# Mutating a minibinder against Immunity protein 70

The target is Immunity protein 70 of a polymorphic toxin system.

Target sequence: MAVGFKVKYYWYQVGHGDFLHSFFSTVSYHLEEHGWGSKYPHLLNELYQGKLETKNIEAALEELKDIKERLKEYSPSQVIWDIEDINKRPPWGDNISDEITDLSNYFVTSDGEDFINLLKNALEKGLKTKSEVLIDSI

Starting binder sequence: RIEEIAREFSELYGGNRTRAAQGFQVSFALELQDAPGLSEAEAERRLESVLERFQRFVEREERRRRQ

This is the structural model for those sequences.
Amino acid sequence: MAVGFKVKYYWYQVGHGDFLHSFFSTVSYHLEEHGWGSKYPHLLNELYQGKLETKNIEAALEELKDIKERLKEYSPSQVIWDIEDINKRPPWGDNISDEITDLSNYFVTSDGEDFINLLKNALEKGLKTKSEVLIDSI
Amino acid sequence: RIEEIAREFSELYGGNRTRAAQGFQVSFALELQDAPGLSEAEAERRLESVLERFQRFVEREERRRRQ
């Protein structure tokens, strides 16, 4: 089962739901001192909860920009698979591409696309089409 | 049959370690983790789908490099 972002009739495929959860777990654990959604509410409390309304897309884009910049400071070994159990590790372990240098480029979608860029494109599509961004599965 | 698919995937990934290939490795690892909860046929279908998509990706990259 694959999850992705849906904007009007456009589909932005991410991959497995646990992968998507790992991205937000990593963001919240490392970048949110005061808990889930305390710094990035539009991405973590709205989009990841299923829907981001159009009025909040610009704020979400600013959140994503900050996330990308901040994640550069973390090595791949610092990825958080599941914030509910920080001792769990990704099932692929340390078997990662040599081209991955930090957590800002660690997340690659099931189709080989940069995850953060895919999310940025979905958000920009929402602005352009004046449509909400949904998480959906296929 | 799953073991054959996994062996083919492992060989392909060993020869293509680009960042984009990482996404296929991630997908394969997660589908393999889910496989015990599925029928053998469904697990094989999902794993084979990841392998086929990765094979097509590698073929496209090889054509691009030759041009």
């Amino acid at each position: 089962m694959a999850v992705g972002f849906k904007v009007k009739y456009y589909w932005y495929q991410v991959g497995h739901g646990d992968f998507l959860h790992s991205f937000f777990s990593t963001v919240s654990y490392h970048l949110e001192e005061h808990g889930w959604g305390s710094k990035y509410p539009h991405l973590l409390n709205e989009l990841y909860q299923g829907k981001l309304e159009t009025k909040n897309i610009e704020a979400a884009l600013e959140e994503l920009k900050d996330i990308k910049e901040r994640l550069k400071e973390y090595s791949p070994s610092q990825v958080i698979w599941d914030i509910e159990d920080i001792n769990k590790r990704p099932p692929w372990g340390d078997n990662i591409s040599d081209e991955i240098t930090d957590l800002s480029n660690y997340f690659v979608t099931s189709d080989g696309e940069d995850f953060i860029n895919l999310l940025k494109n979905a958000l920009e599509k929402g602005l352009k089409t004046k449509s909400e961004v949904l998480i959906d599965s296929i | 049959r799953i073991e054959e698919i996994a062996r083919e995937f492992s060989e392909l990934y060993g020869g293509n370690r680009t960042r984009a290939a990482q996404g296929f490795q991630v997908s394969f690892a997660l589908e393999l983790q889910d496989a015990p909860g599925l029928s053998e046929a469904e697990a094989e279908r999902r794993l084979e789908s990841v392998l086929e998509r990765f094979q097509r990706f590698v073929e496209r990259e090889e054509r691009r490099r030759r041009q």

Every structure and every effect on binding described here is computed rather than measured.

## Round 1: Leu30Thr

Leu30, in the binder's second helix, rests against target His16, Trp81, Pro91 and Trp92. What happens when it becomes threonine?

Result: The mutation is predicted to diminish binding, so the starting design remains the incumbent. Thr30 packs against His16 alone. The shorter, more polar side chain probably cannot cover the nonpolar rings that leucine reaches.

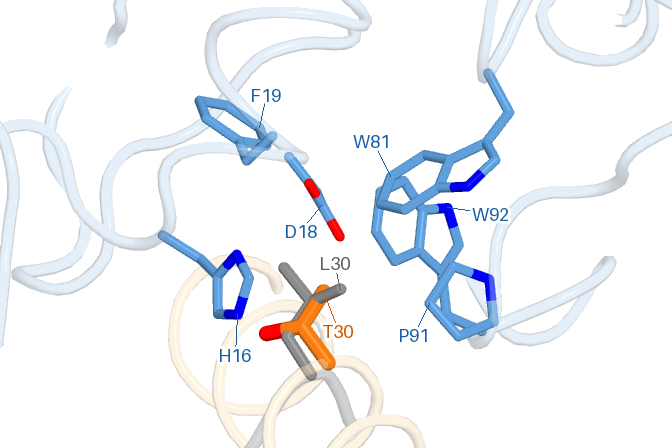
Leu30Thr, with the old side chain in gray, the new one in orange, and target residues including His16, Trp81, Pro91 and Trp92 in blue. Here and below, any dashes link polar atoms that lie close in one sampled model; the description keeps to bonds found in a majority of the models.

## Round 2: Phe24Tyr

Binder Phe24, also in helix 2, lies against target Asp111. How does tyrosine compare?

Result: The two rank about equally, and Phe24 stays. Tyr24 meets the same aspartate, while binder Gln33 loses contact with target Pro91. The ring seems to do the same job with or without a hydroxyl.

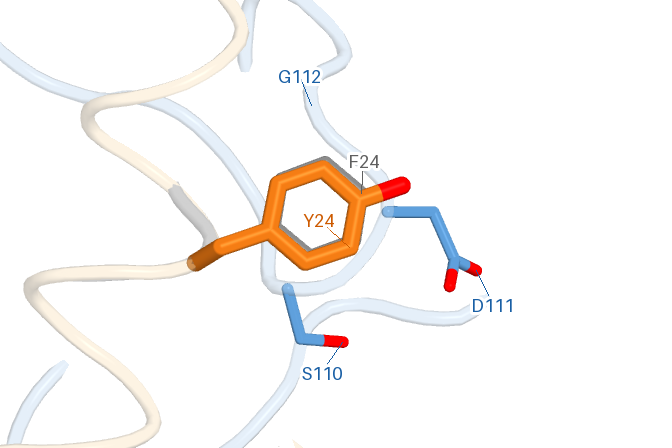
Phe24Tyr beside target Ser110, Asp111 and Gly112.

## Round 3: Arg17Pro and Thr18Ser

In the binder loop before helix 2, Arg17 hydrogen-bonds to target Asn95 and the backbone of Ile96. The backbones of Arg17 and its neighbor Thr18 both bond to target Ser97. How do proline and serine fare in their places?

Result: The pair scores below the incumbent and is dropped. Pro17 keeps only the backbone bond, Ser18 merely grazes target Ser97 and Glu99, and binder Gln22 leaves target Val108. The lost hydrogen bonds are a plausible cause, though neither mutation can be blamed separately.

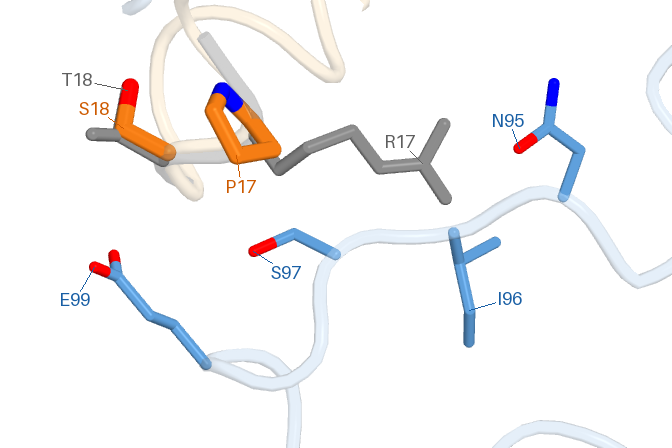
Arg17Pro and Thr18Ser near target Asn95, Ile96, Ser97 and Glu99.

## Round 4: Phe24Ile

What follows if the binder's Phe24 ring, which covers target Asp111, gives way to isoleucine?

Result: The variant ranks worse and is set aside. Ile24 only brushes target Ser110. Binder Ala20 also parts from target Gly112, and binder Arg53 loses its salt bridge to Asp111. A flat ring may seat this target loop better than a shorter, branched side chain.

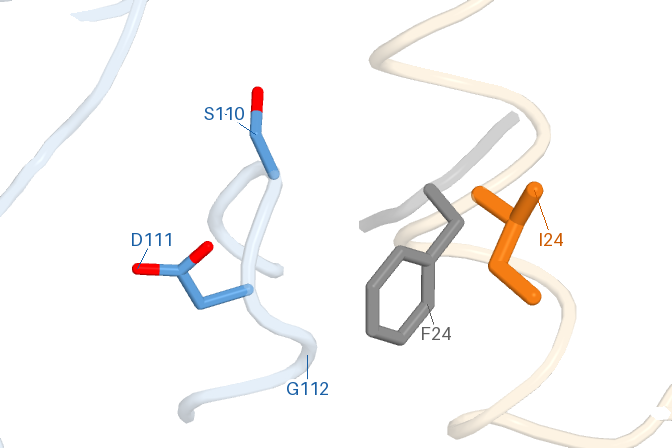
Phe24Ile with target Ser110, Asp111 and Gly112.

## Round 5: Arg17Val

Binder Arg17 forms hydrogen bonds along target Asn95, Ile96 and Ser97. What does valine do here?

Result: It is predicted to diminish binding sharply, and Arg17 stays. The variant cannot be placed reliably on the target, so its contacts are unknown. A likely cause is that valine's side chain offers no hydrogen bonds.

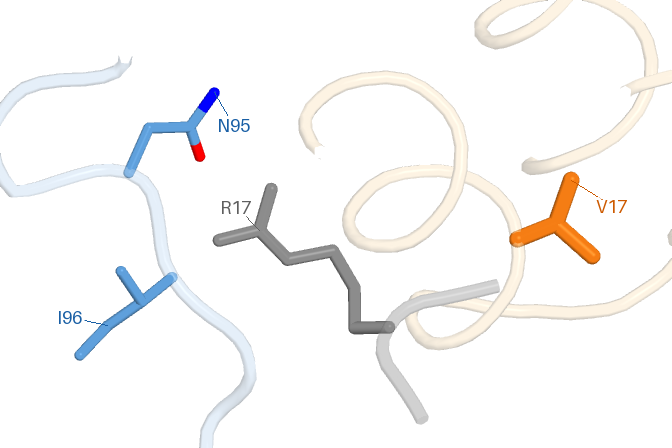
Arg17Val laid onto the earlier design's pose, beside target Asn95 and Ile96.

## Round 6: Tyr13Lys

Tyr13, in binder helix 1, makes glancing contact with target Asn95, Ile96 and Ser97. How does lysine rank?

Result: It ranks worse, leaving the incumbent in place. Lys13 finds no lasting contact. Binder Arg17 loses its bonds to Asn95 and Ile96, and binder Thr18 its bond to Ser97, suggesting that the aromatic ring helps position the neighboring binder loop.

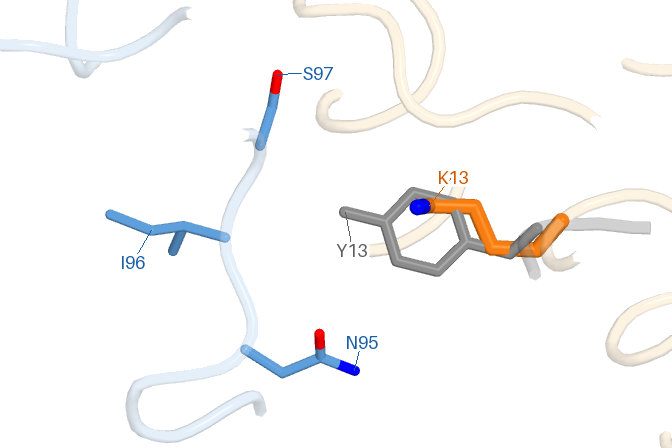
Tyr13Lys near target Asn95, Ile96 and Ser97.

## Round 7: Tyr13Trp and Phe24Tyr

Binder Tyr13 skims the target loop from Asn95 to Ser97, while binder Phe24 leans on target Asp111. What comes of making them tryptophan and tyrosine, respectively?

Result: The pair is predicted to boost binding, and both mutations enter the incumbent. Trp13 hydrogen-bonds to Asn95 and lies against Asn95, Ile96 and Ser97, whereas Tyr24 scarcely meets target Ser110 and Asp111. Since Phe24Tyr alone is neutral, the gain probably comes from tryptophan, with its broader ring and NH donor.

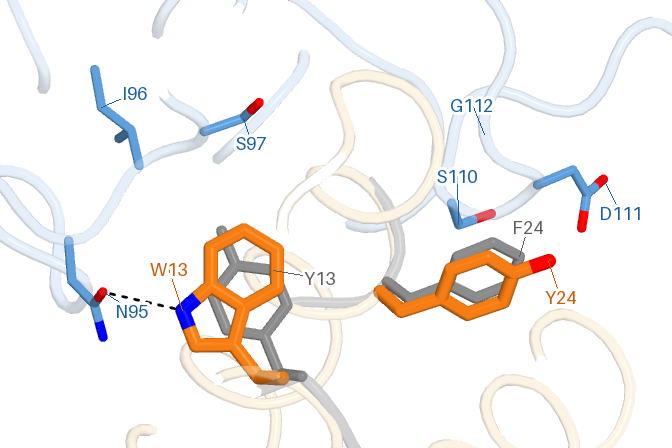
Tyr13Trp and Phe24Tyr with target Asn95 to Ser97 and Ser110 to Gly112.

## Round 8: Asp34Pro

Asp34, in binder helix 2, touches and hydrogen-bonds to target His16. What is the effect of proline?

Result: The variant scores far below the incumbent and is discarded, with no trustworthy bound arrangement. Proline lacks the carboxylate and also the backbone NH used in helical hydrogen bonding, so it may disturb both the contact and the helix.

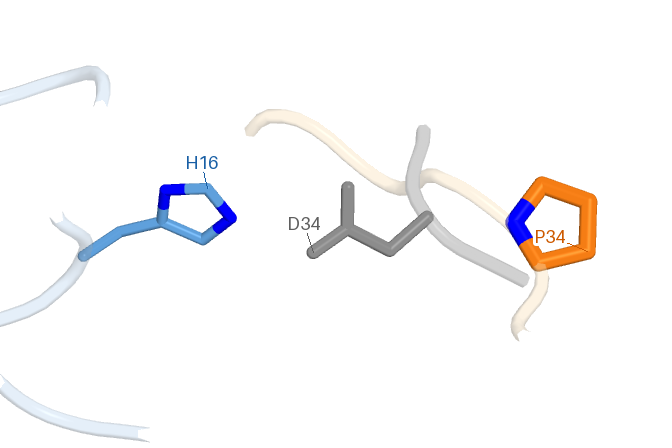
Asp34Pro superimposed on the earlier design's pose, next to target His16.

## Round 9: Arg19Val and Tyr24His

Arg19, in binder helix 2, stretches across target Glu99, Ile100, Asn105, Val108 and Asp114. It forms a salt bridge with Asp114 and bonds to the Asn105 backbone, while its own backbone bonds to target Ser97 and Glu99. Binder Tyr24 lightly touches target Ser110 and Asp111. How do valine at 19 and histidine at 24 compare?

Result: Together they rank worse, and neither is kept. Val19 retains the backbone bonds to Ser97 and Glu99 but packs only against Glu99, and His24 grazes Ser110. Binder Arg17 gains a salt bridge to target Asp98, while binder Ala20 leaves target Gly112. Losing the reach and charge of Arg19 is a plausible cost, but histidine may contribute.

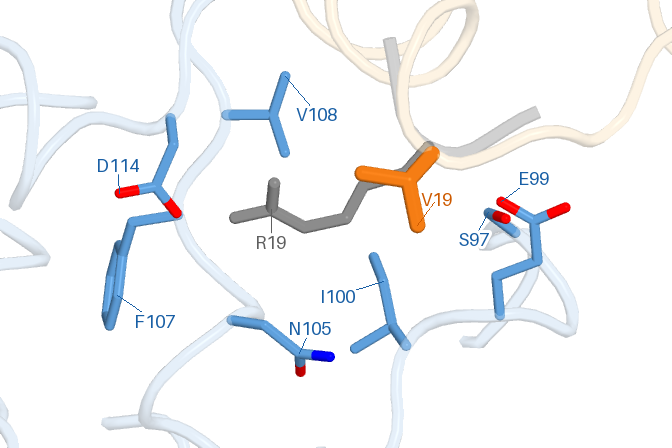
Arg19Val among target residues including Glu99, Ile100, Asn105, Val108 and Asp114.

## Round 10: Gln33Arg

Gln33, in binder helix 2, sits against target Pro91. What happens with arginine?

Result: The variant scores above the incumbent and replaces it. Arg33 trades the Pro91 contact for a salt bridge to target Asp18. A long, positive side chain apparently gains more from that carboxylate than glutamine does from the proline.

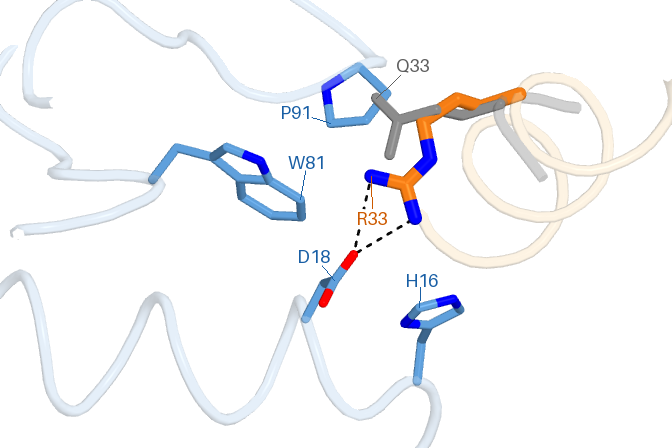
Gln33Arg with target His16, Asp18, Trp81 and Pro91.

## Round 11: Tyr24Arg

Binder Tyr24 has only faint contact with target Ser110 and Asp111. How does arginine fare here?

Result: It is predicted to diminish binding, so tyrosine stays. Arg24 bonds to the Asp111 backbone without forming a salt bridge. Binder Arg17 gains a salt bridge and a backbone bond to target Asp98, but binder Ala20 loses target Gly112. As with isoleucine, removing the ring may unsettle the local fit.

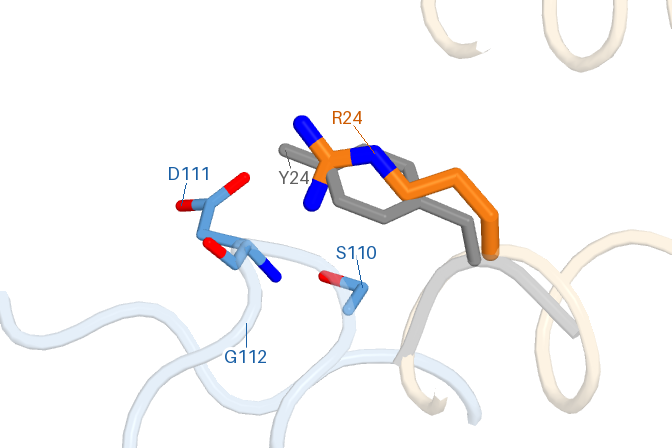
Tyr24Arg beside target Ser110, Asp111 and Gly112.

## Round 12: Arg17Thr

The side chain of binder Arg17 bonds to target Asn95 and the Ile96 backbone. What does the small, polar threonine do in its place?

Result: It ranks far worse and is rejected. Thr17 keeps only the backbone bond to target Ser97, and binder Gln25 loses contact with target Trp92. Polarity without reach seems insufficient. The contacts do not explain why the proline variant of round 3 suffers less.

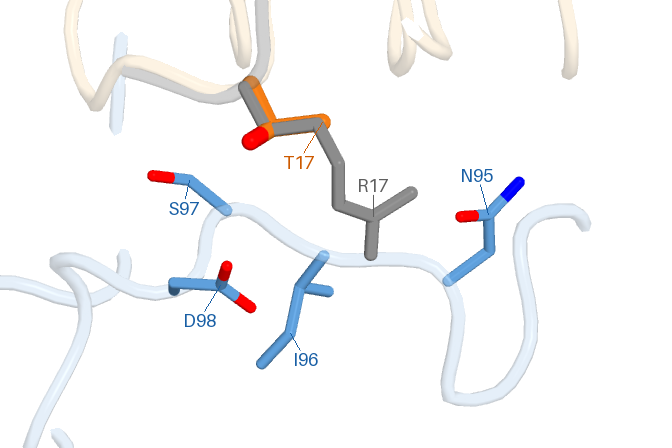
Arg17Thr near target Asn95, Ile96, Ser97 and Asp98.

## Round 13: Arg19Ser and Tyr24Arg

Binder Arg19 lies across target Ile100 and Val108 and pairs with Asp114, while binder Tyr24 skims target Ser110 and Asp111. What follows from serine at 19 and arginine at 24?

Result: The pair is predicted to diminish binding greatly and is not carried forward. No dependable complex emerges. Tyr24Arg alone costs less, so the further drop probably reflects the loss of Arg19's packing and salt bridge.

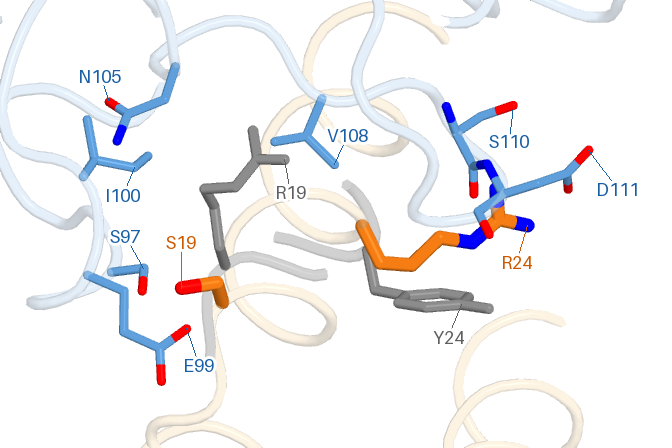
Arg19Ser and Tyr24Arg laid onto the earlier design's pose, with target residues including Glu99, Ile100, Val108 and Asp111.

## Round 14: Val26Phe

Val26, in the middle of binder helix 2, contacts target Phe19 and Trp92. How does phenylalanine rank?

Result: It ranks better and joins the incumbent. Phe26 keeps those partners and also reaches target Tyr106 and Val108, probably filling nonpolar space that valine leaves open. Binder Tyr24 now packs against target Asp111 and bonds to its backbone. These gains apparently outweigh the contacts that binder Thr18, Gln22 and Gln25 give up with target Ser97, Val108 and Trp92, respectively.

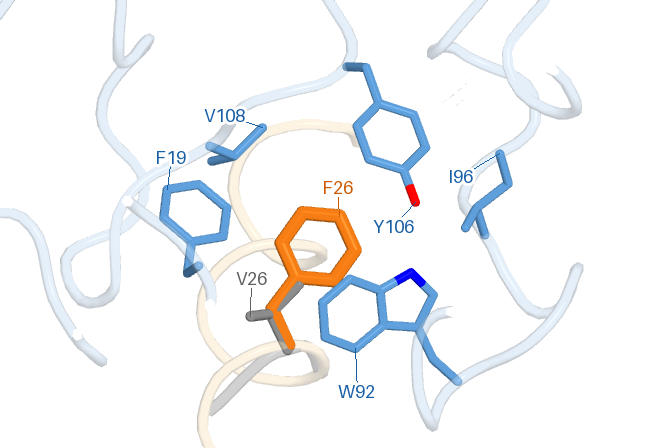
Val26Phe among target Phe19, Trp92, Ile96, Tyr106 and Val108.

## Round 15: Gln22Met and Gln25Glu

In binder helix 2, Gln22 rests on target Ile96 and Ile100 and bonds to the Ser97 backbone. Binder Gln25 just brushes target Trp92 and Asn95. What happens with methionine at 22 and glutamate at 25?

Result: The variant scores below the incumbent, so both glutamines stay. Met22 packs against Ile96, Ser97 and Ile100 without the hydrogen bond, while Glu25 gains a bond to Asn95. The cost may lie in the lost backbone bond or in adding negative charge near an acidic loop; the two are not separated.

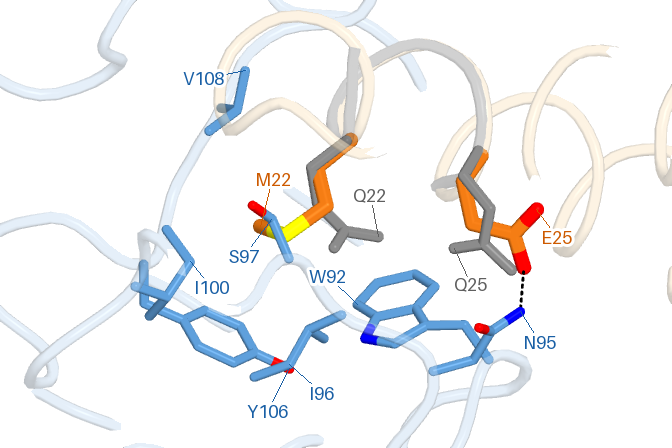
Gln22Met and Gln25Glu with target residues including Trp92, Asn95, Ile96, Ser97 and Ile100.

## Round 16: Tyr24Lys and Arg53Val

Binder Tyr24 lies against target Asp111 and bonds to its backbone. Arg53, from binder helix 3, forms a salt bridge with that aspartate and bonds to the backbone of target Ser110. How do lysine at 24 and valine at 53 fare?

Result: They rank far worse and are dropped, with no reliable placement on the target. Both mutations remove groups that hold the same target loop, which may explain the size of the fall, but their separate shares are unknown.

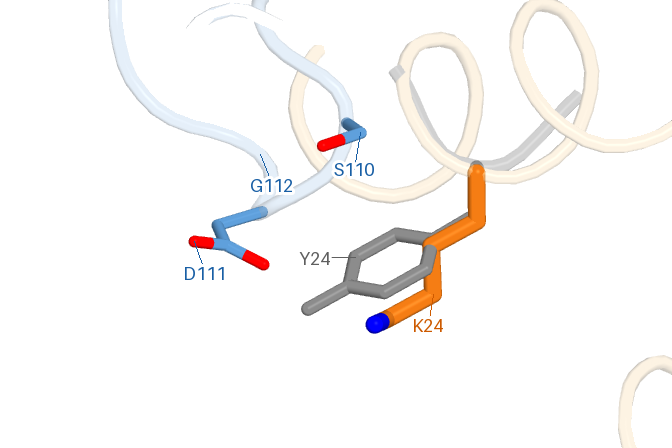
Tyr24Lys near target Ser110, Asp111 and Gly112.

## Round 17: Gln22Asp

Binder Gln22 touches target Ile96 and Ile100 and hydrogen-bonds to the Ser97 backbone. What is the effect of aspartate?

Result: It scores far below the incumbent, which is retained, and its bound position is uncertain. Like methionine, aspartate lacks glutamine's amide donor. It is also shorter and would put a charge beside nonpolar side chains, which may account for the heavy penalty.

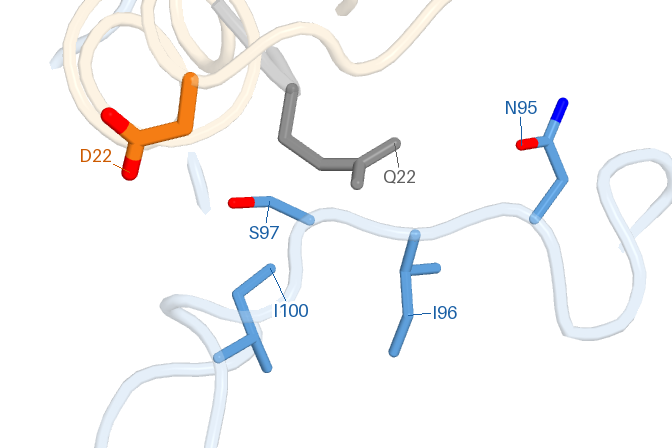
Gln22Asp overlaid on the earlier design's pose, with target Asn95, Ile96, Ser97 and Ile100.

## The final design and what the predictions favor

The best design is the incumbent from round 14, carrying Tyr13Trp, Phe24Tyr, Val26Phe and Gln33Arg. It ranks far better than the start, and its interface is predicted with confidence.

Final binder sequence: RIEEIAREFSELWGGNRTRAAQGYQFSFALELRDAPGLSEAEAERRLESVLERFQRFVEREERRRRQ

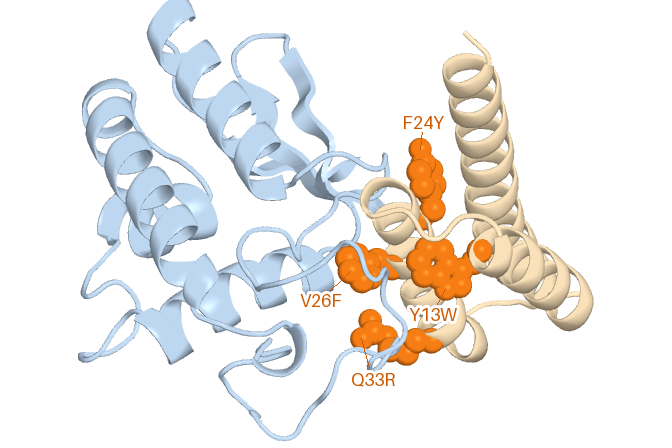
The whole final complex, with the target in pale blue, the binder in pale orange and the side chains that differ from the start as orange spheres.

The predictions favor large nonpolar side chains around target Trp92: phenylalanine at binder position 26 and leucine at 30, with Ala29 alongside. Nearby, they favor arginine at 33 to pair with target Asp18 and aspartate at 34 to bond to target His16.

Along the target loop from Asn95 to Ile100, they favor hydrogen-bond donors with reach: binder Trp13, Arg17, Gln22 and Arg19, the last also pairing with target Asp114. At target Ser110 to Gly112, they favor tyrosine or phenylalanine at binder position 24, with Ala20 and Arg53 in support, although the former is never varied and the latter changes only in a pair.

The changes to avoid, by these predictions, are shorter side chains at binder positions 17, 19, 22 and 30, loss of the aromatic rings at 13 and 24, and proline at 34.